Q: Which surface of the TRASH domain-containing protein from Acidianus does this 65-residue minibinder cover?

Target sequence: MNKETNEIRLSEIEYKILQILKTDARTPASQIAKQLGISRVTVSRAIESLKNKGIKFSVNFVEKDLVGIITSDSCLSEECFKTITGDYVSLVRADSVEELEKSLENHNIKNIIIAHHLGKRIVKSALYCDYCGGKIESEPIIYKRGKKIYYTCCKACLDGLKRKIDFNIKNK

Starting binder: GEEEEERERRARQRRLRRALRRVLRRFAREIRNGAVVEINLDDNGTFHVYFRRPNQPARFIFRVR

Modelled complex:
């Protein structure tokens, strides 16, 4: 691989696997192997090679429905493009214009386009505390015990949940 | 110098903030319904605000100096 370029060089097998994974990144190696007529081991090695080359596979969901398309002297987000004139165009996603405003601080802004994302939008479902039963308004505290996962709204609830679980184990 | 550049940068940020607040107050519902707002900085440091509903031409609405 030529280390001084912005190119990622792929083998024929890597390229074919990439095309399948672009459609669904969770496609199992066994299914890819069947589609391409190659071994599962070959597929697994190629996927690891793709990851080592910096290619990441993820699921894209839109949670924020405002988009700022922003021309500036620097990147404002990971979705950033350098124009032929040397400016940067960034996509900034937000729930409100005020959130968008905060993203623009300390940057020299030439242009902003504010629009609504068209398409399906994922919204957070409500989470409830496993100790007090209240709606979790902020980041939950995650507690894993064996195969079970619990959510609490605060440390006090976490401590109470741990004591409740420990008491139930001793009395069963 | 650097002091004068910093004052100009802060003044530009204040103008941008005013433009964004007016957009929020006036167009937030219409943006959710598919309208687009464009804010452009000219060479004189003035922000120009344009608004477009779907299938209509863009219109100039206001500027902030």
């Amino acid at each position: 691989m030529n280390k001084e370029t912005n190119e990622i060089r792929l083998s024929e097998i890597e390229y074919k696997i990439l095309q399948i994974l672009k459609t669904d990144a969770r496609t199992p190696a066994s299914q890819i192997a069947k589609q391409l007529g190659i071994s599962r081991v070959t597929v697994s090695r190629a996927i690891e090679s793709l990851k080592n080359k910096g290619i990441k596979f993820s699921v894209n969901f839109v949670e924020k429905d405002l988009v700022g398309i922003i021309t500036s002297d620097s990147c404002l987000s990971e979705e950033c493009f350098k124009t032929i004139t040397g400016d940067y165009v960034s996509l900034v996603r937000a729930d409100s214009v005020e959130e968008l405003e905060k993203s623009l601080e300390n940057h020299n802004i030439k242009n902003i386009i504010i629009a609504h994302h068209l398409g399906k939008r994922i919204v957070k479902s409500a989470l409830y505390c496993d100790y007090c039963g209240g709606k979790i308004e902020s980041e939950p505290i995650i507690y894993k015990r064996g195969k079970k996962i619990y959510y609490t709204c605060c440390k006090a609830c976490l401590d109470g949940l741990k004591r409740k679980i420990d008491f139930n184990i001793k009395n069963k | 110098g650097e002091e004068e550049e910093e004052r100009e940068r802060r003044a530009r940020q204040r103008r941008l903030r005013r433009a964004l607040r007016r957009v929020l107050r006036r167009f937030a519902r219409e943006i959710r319904n598919g309208a687009v707002v464009e804010i452009n900085l000219d060479d004189n440091g003035t922000f120009h605000v344009y608004f477009r509903r779907p299938n209509q031409p863009a219109r100039f609405i206001f500027r902030v100096r």

A: It covers the target's strand from K110 to H116 and the neighboring helix bearing V97, E101 and L104. The binder's first strand pairs with the target's through backbone hydrogen bonds from V37, I39 and L41, while its helix lays L16, L20 and L24 against a largely hydrophobic patch. All structures and binding effects here are predicted by computation, not measured in a laboratory. The best design so far, initially this one, is the baseline for each variant, and mutations are always in the binder.

Q: What does G1H+R32E do?

A: The calculation is indifferent to it, so the baseline stays. Position 1 has no lasting contact with the target as glycine or histidine. Helix position 32 only grazes target H116 with either side chain, which may be why reversing its charge matters so little.

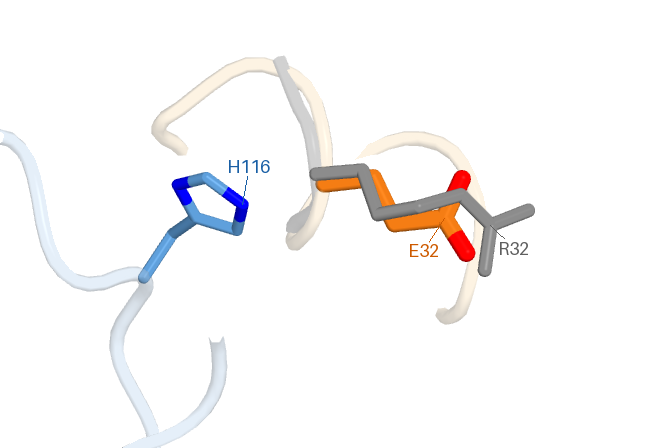
R32E beside target H116, with the old side chain in gray, the new one in orange and the target in blue. These views use one predicted model apiece and draw its polar contacts as dashes; some don't hold up in repeat predictions, and the text doesn't count them.

Q: How does A35V+I39P fare?

A: It is strongly disfavored, and no reliable bound arrangement emerges. Loop residue A35 only brushes target I114 and A115, but I39 pairs its backbone with target I112. Proline lacks the amide hydrogen used in strand pairing and fits poorly within a sheet. That makes it the likelier culprit, though the two mutations are not separated.

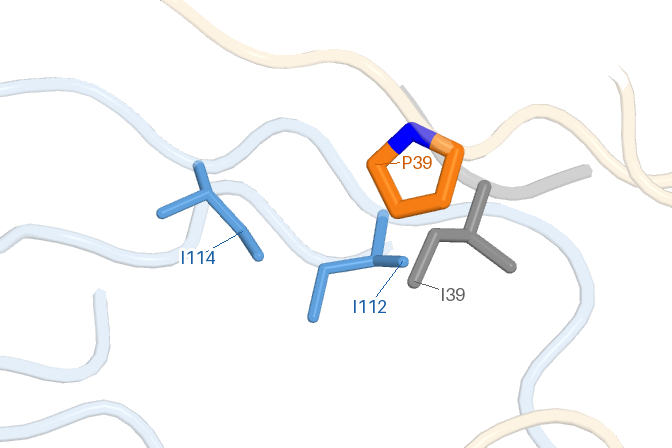
I39P with target I112 and I114.

Q: And R32S+I39W?

A: The modelled interface deteriorates sharply, leaving the binder's placement uncertain. Serine shortens a side chain that hardly reaches target H116. Tryptophan can still make the backbone bonds that I39 forms with target I112, but its large ring may not fit where the binder's strand and helix meet the target.

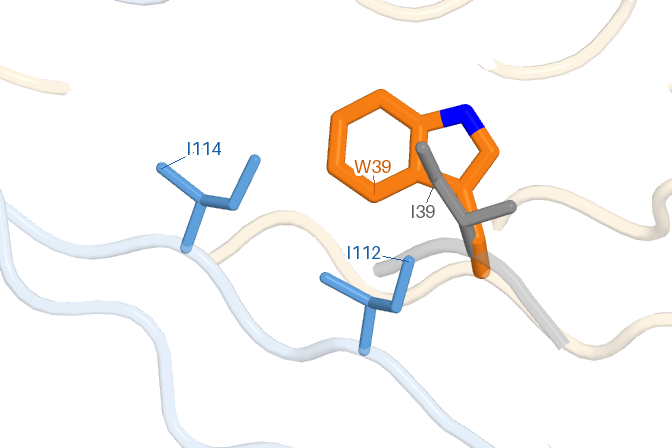
I39W with target I112 and I114.

Q: What comes of L20I+I31V?

A: The calculation favors it, and it becomes the baseline. Both positions are in the binder's helix. L20 rests on target V97 and E101, whereas I20 rests on I114 in the target's strand. The smaller V31 keeps the contact with target A115 and adds H116. Elsewhere, binder L16 gains target I109, R21 gains E101, and L24 gains I114. The helix seems to settle more snugly against the strand's hydrophobic side chains, but the credit belongs to the pair.

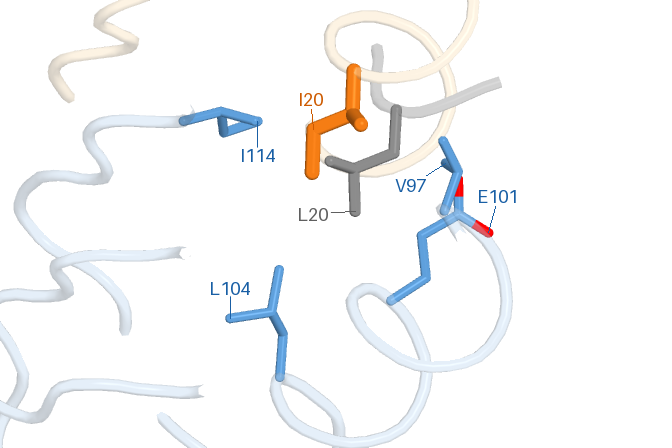
L20I with target V97, E101, L104 and I114.

Q: What about R32Y+E38K?

A: This variant is heavily disfavored, with no dependable model of the complex. In the baseline, R32 lies against target H116, and strand residue E38 hydrogen-bonds to target N111 while touching N111 and I113. Lysine reverses the charge and cannot accept a hydrogen bond as glutamate does. That could explain the result, but so could the rigid tyrosine ring at 32.

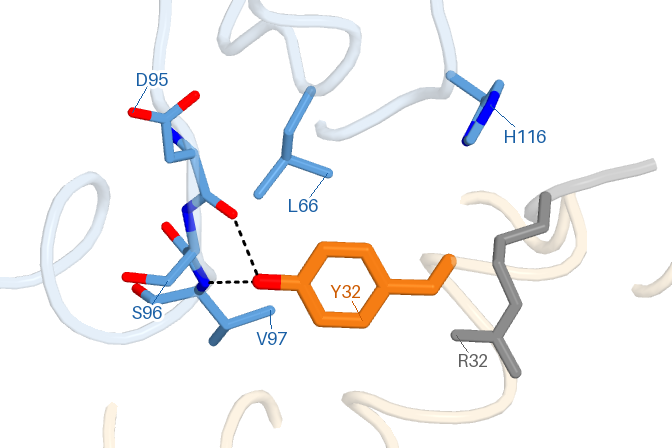
R32Y with target L66, D95, S96, V97 and H116.

Q: Does N40T+D43E change anything?

A: The modelled interface comes out about level, and the baseline stands. In the binder's strand, N40 skims target K110 and N111, while threonine hydrogen-bonds to N111. Binder R9 also gains a hydrogen bond to target N106. Loop position 43 makes no stable contact either way. Exposed hydrogen bonds compete with water, which may be why these bring no clear gain.

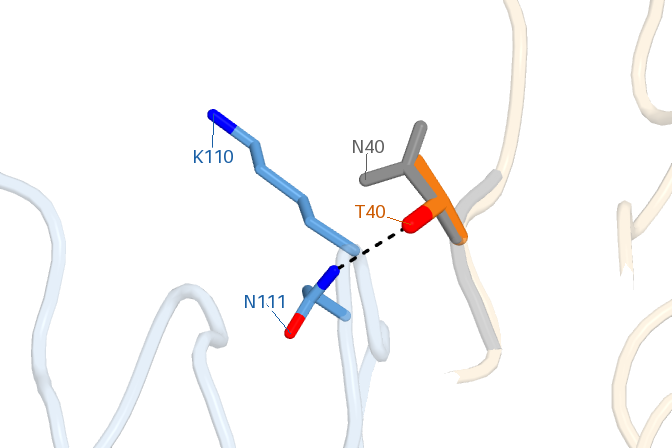
N40T with target K110 and N111.

Q: What happens with L41F alone?

A: The modelled interface deteriorates, and the mutation is dropped. Phenylalanine keeps this strand position's backbone bond and packing with target K110, and also reaches I109 and I112. However, binder L16 loses its contact with target I109. The ring may crowd a space that the helix otherwise uses, so touching more of the target need not mean fitting it better.

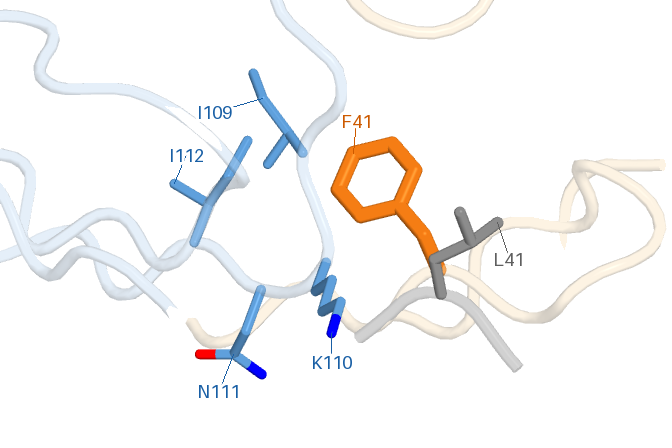
L41F with target I109, K110, N111 and I112.

Q: How does L16M+V31T compare?

A: The calculation disfavors it, so the baseline holds. M16 spreads across target L104, I109 and I112, where leucine contacts I109. T31 trades valine's packing on target A115 and H116 for a hydrogen bond to H116. Losing a nonpolar contact could be costly, as could pinning down a flexible methionine, and this variant cannot distinguish the two.

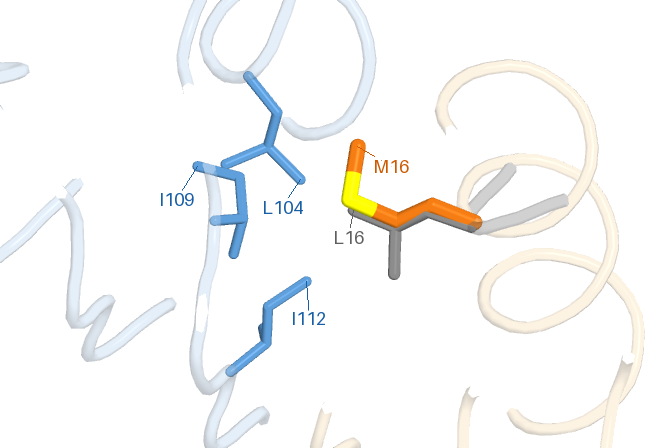
L16M with target L104, I109 and I112.

Q: What is the result of L16I+L24A?

A: The modelled interface deteriorates greatly, and neither mutation is kept. I16 retains target I109 and adds I112, while A24 retains target V97 but no longer reaches I114. Other helix contacts shift too. Binder I20 moves from target I114 to E101, R21 loses E101, and R32 leaves H116 for a hydrogen bond to the D95 backbone. Although binder V31 picks up I114, the middle of the helix appears to have lost its support on that residue, plausibly because alanine leaves a gap.

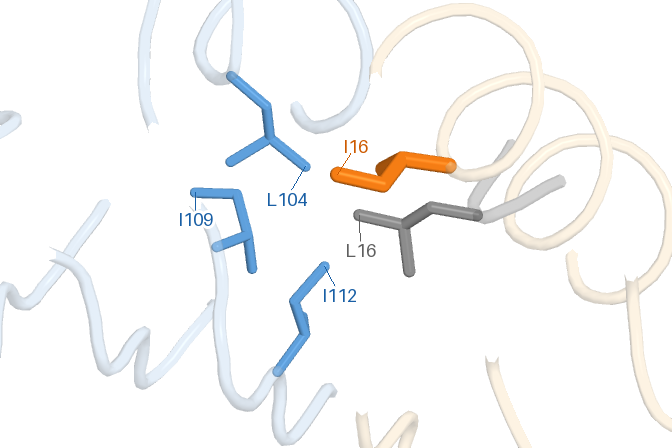
L16I with target L104, I109 and I112.

Q: Where does N33F+I39M land?

A: It is strongly disfavored and set aside. Helix position 33 has no persistent target contact before or after. M39 preserves both the backbone pairing and the packing with target I112, yet binder I20 loses target I114. Isoleucine's branched shape suits strands and may help support the neighboring helix, but these contacts do not fully explain so large a drop.

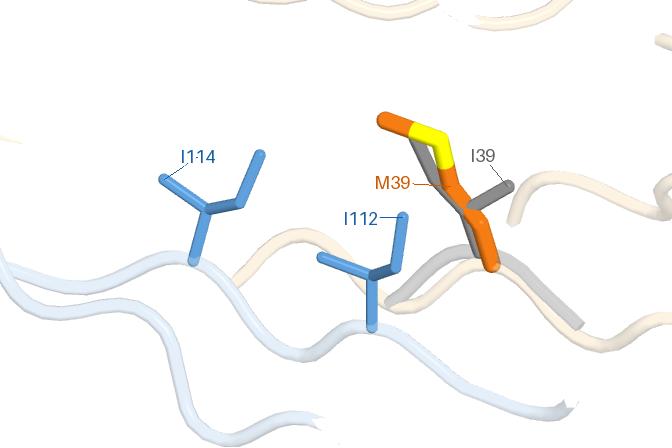
I39M with target I112 and I114.

Q: And G34M+L41D?

A: The calculation disfavors this by a wide margin and finds no convincing binding position. L41 pairs with and leans on target K110. Aspartate might seem a good partner for lysine, but it is a poor strand former and puts a charge near hydrophobic I109. Replacing G34, which just brushes target L118, could also strain the binder's loop, since glycine adopts backbone angles that other residues resist.

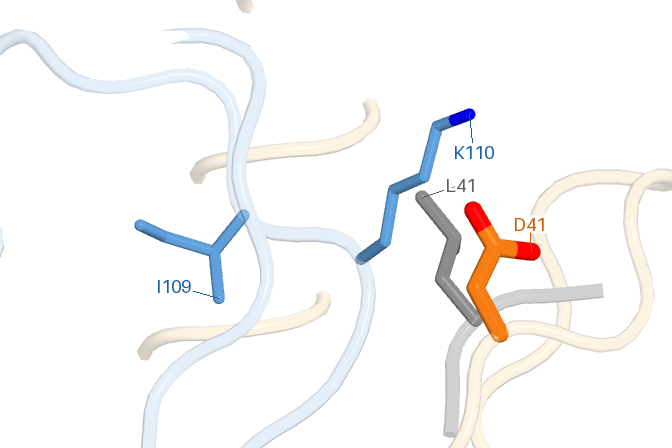
L41D with target I109 and K110.

Q: What does R17S+N40E do?

A: The calculation sees little difference, and the baseline is unchanged. Helix residue R17 packs against target E101 and forms a salt bridge with it, whereas serine scarcely reaches it. E40 skims target K110 and N111 just as asparagine does, and binder Q13 gains contact with target E105. The salt bridge appears dispensable here, perhaps because it is exposed to water, though the other changes could mask a cost.

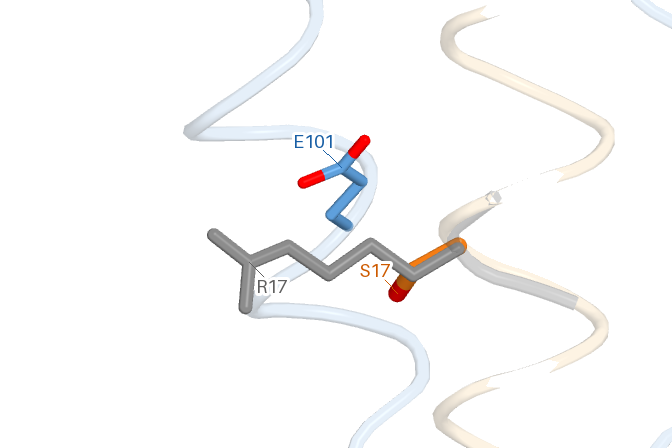
R17S with target E101.

Q: How does R32E+F47W fare?

A: The modelled interface improves, making this the new baseline. On the binder's second strand, F47 hardly reaches target I109, while the larger tryptophan settles against it. E32 contacts target H116 as arginine does, and binder Q13 gains a hydrogen bond to the target's H107 backbone. Since R32E made little difference in an earlier pairing, the added hydrophobic cover is the more plausible cause, but F47W is not tested alone.

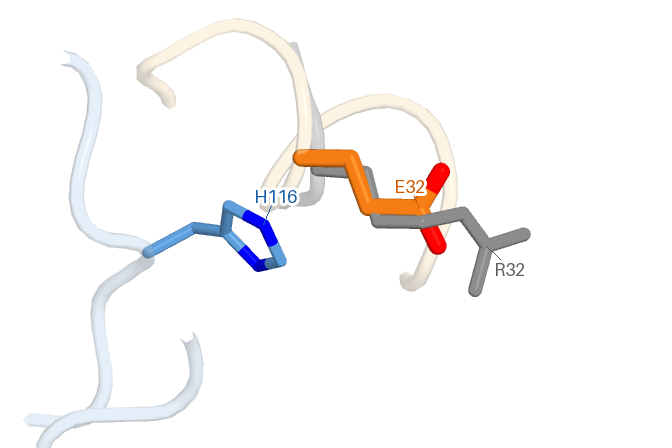
R32E with target H116.

Q: What about R17K?

A: It is neither favored nor disfavored, so arginine stays. Both side chains rest on target E101, and lysine adds a salt bridge to E105. Together with the serine variant, this suggests that charge pairing from position 17 contributes little to predicted affinity.

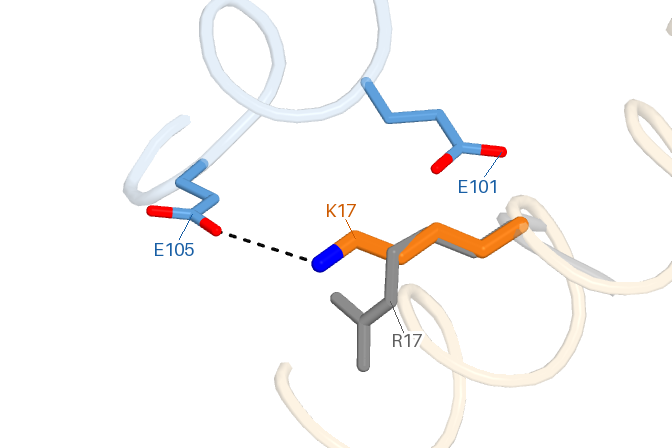
R17K with target E101 and E105.

Q: What comes of Q13Y?

A: It is favored by the calculation and joins the baseline. From the binder's helix, glutamine hydrogen-bonds to the target's H107 backbone. Tyrosine instead bonds to the backbone of target E101 and packs against E101, L104 and E105. As the only mutation, it earns the credit. It probably suits this spot because its ring covers nonpolar surface while its hydroxyl still finds a polar partner.

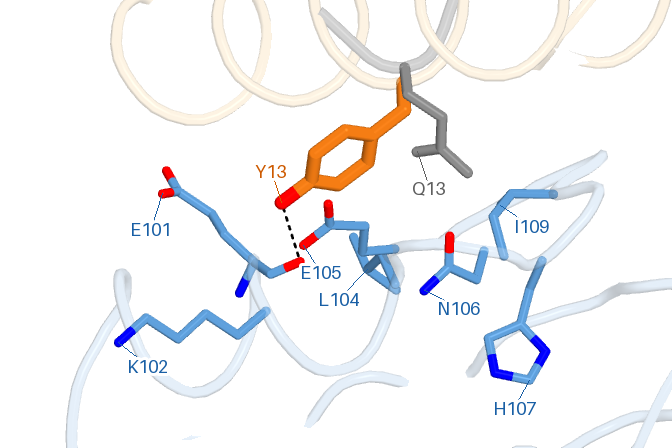
Q13Y with target E101, K102, L104, E105, N106, H107 and I109.

Q: And V36T+N40T?

A: The modelled interface is essentially unchanged, and the baseline remains. Both positions lie in the binder's first strand. Valine and threonine at 36 make only glancing contact with target I113, I114 and A115. T40 keeps the hydrogen bond that N40 makes to target N111 in this baseline and adds one to the K110 backbone. Again, extra polar contact here brings no evident benefit.

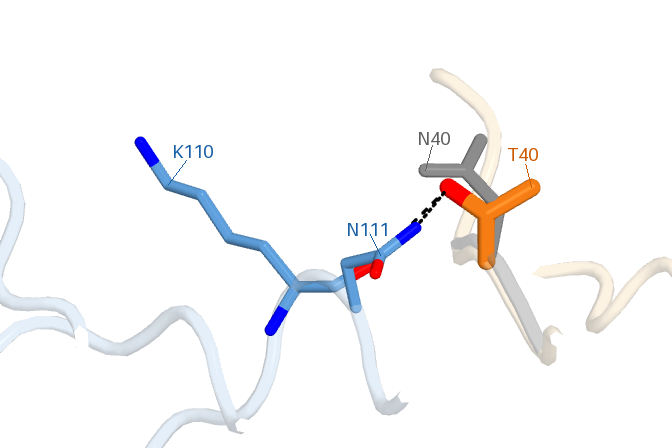
N40T with target K110 and N111.

Q: Which design is best overall?

A: The one carrying Q13Y+L20I+I31V+R32E+F47W. The calculation favors it strongly over the start, and its interface is predicted with confidence.

Final binder: GEEEEERERRARYRRLRRAIRRVLRRFAREVENGAVVEINLDDNGTWHVYFRRPNQPARFIFRVR

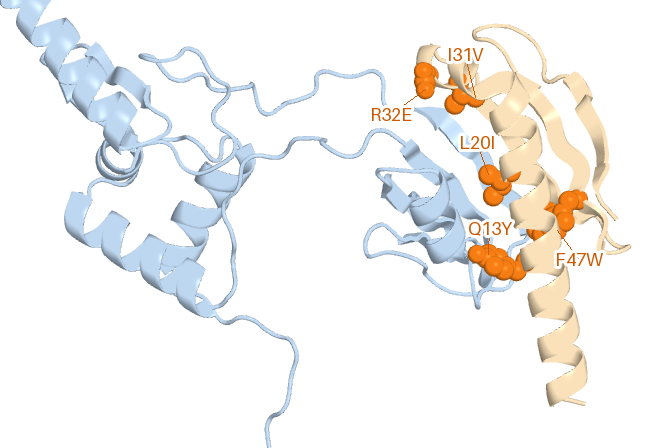
The whole final complex, with the target in pale blue, the binder in pale orange and the side chains that differ from the start as orange spheres.

Q: What does this target want from a binder?

A: The predictions favor a strand paired with the target's K110, I112 and I114 through binder L41, I39 and V37. Leucine is preferred at 41 and isoleucine at 39, with E38 alongside to hydrogen-bond to target N111.

Next to that strand, they favor well-fitted aliphatic side chains on the binder's helix: L16 on target L104 and I109, I20 on I114, L24 on V97, and V31 on A115. Aromatic residues suit the border of this patch, with Y13 against the target's helix and, less certainly, W47 over target I109. Binder positions 17 and 40 accept the polar alternatives tried, and extra salt bridges or hydrogen bonds there offer little.

The predictions argue against phenylalanine at binder position 41. They also disfavor variants with proline, tryptophan or methionine at 39, aspartate at 41, lysine at 38, alanine at 24, threonine at 31, or methionine or isoleucine at 16, although each of those comes with a second mutation that may share the blame.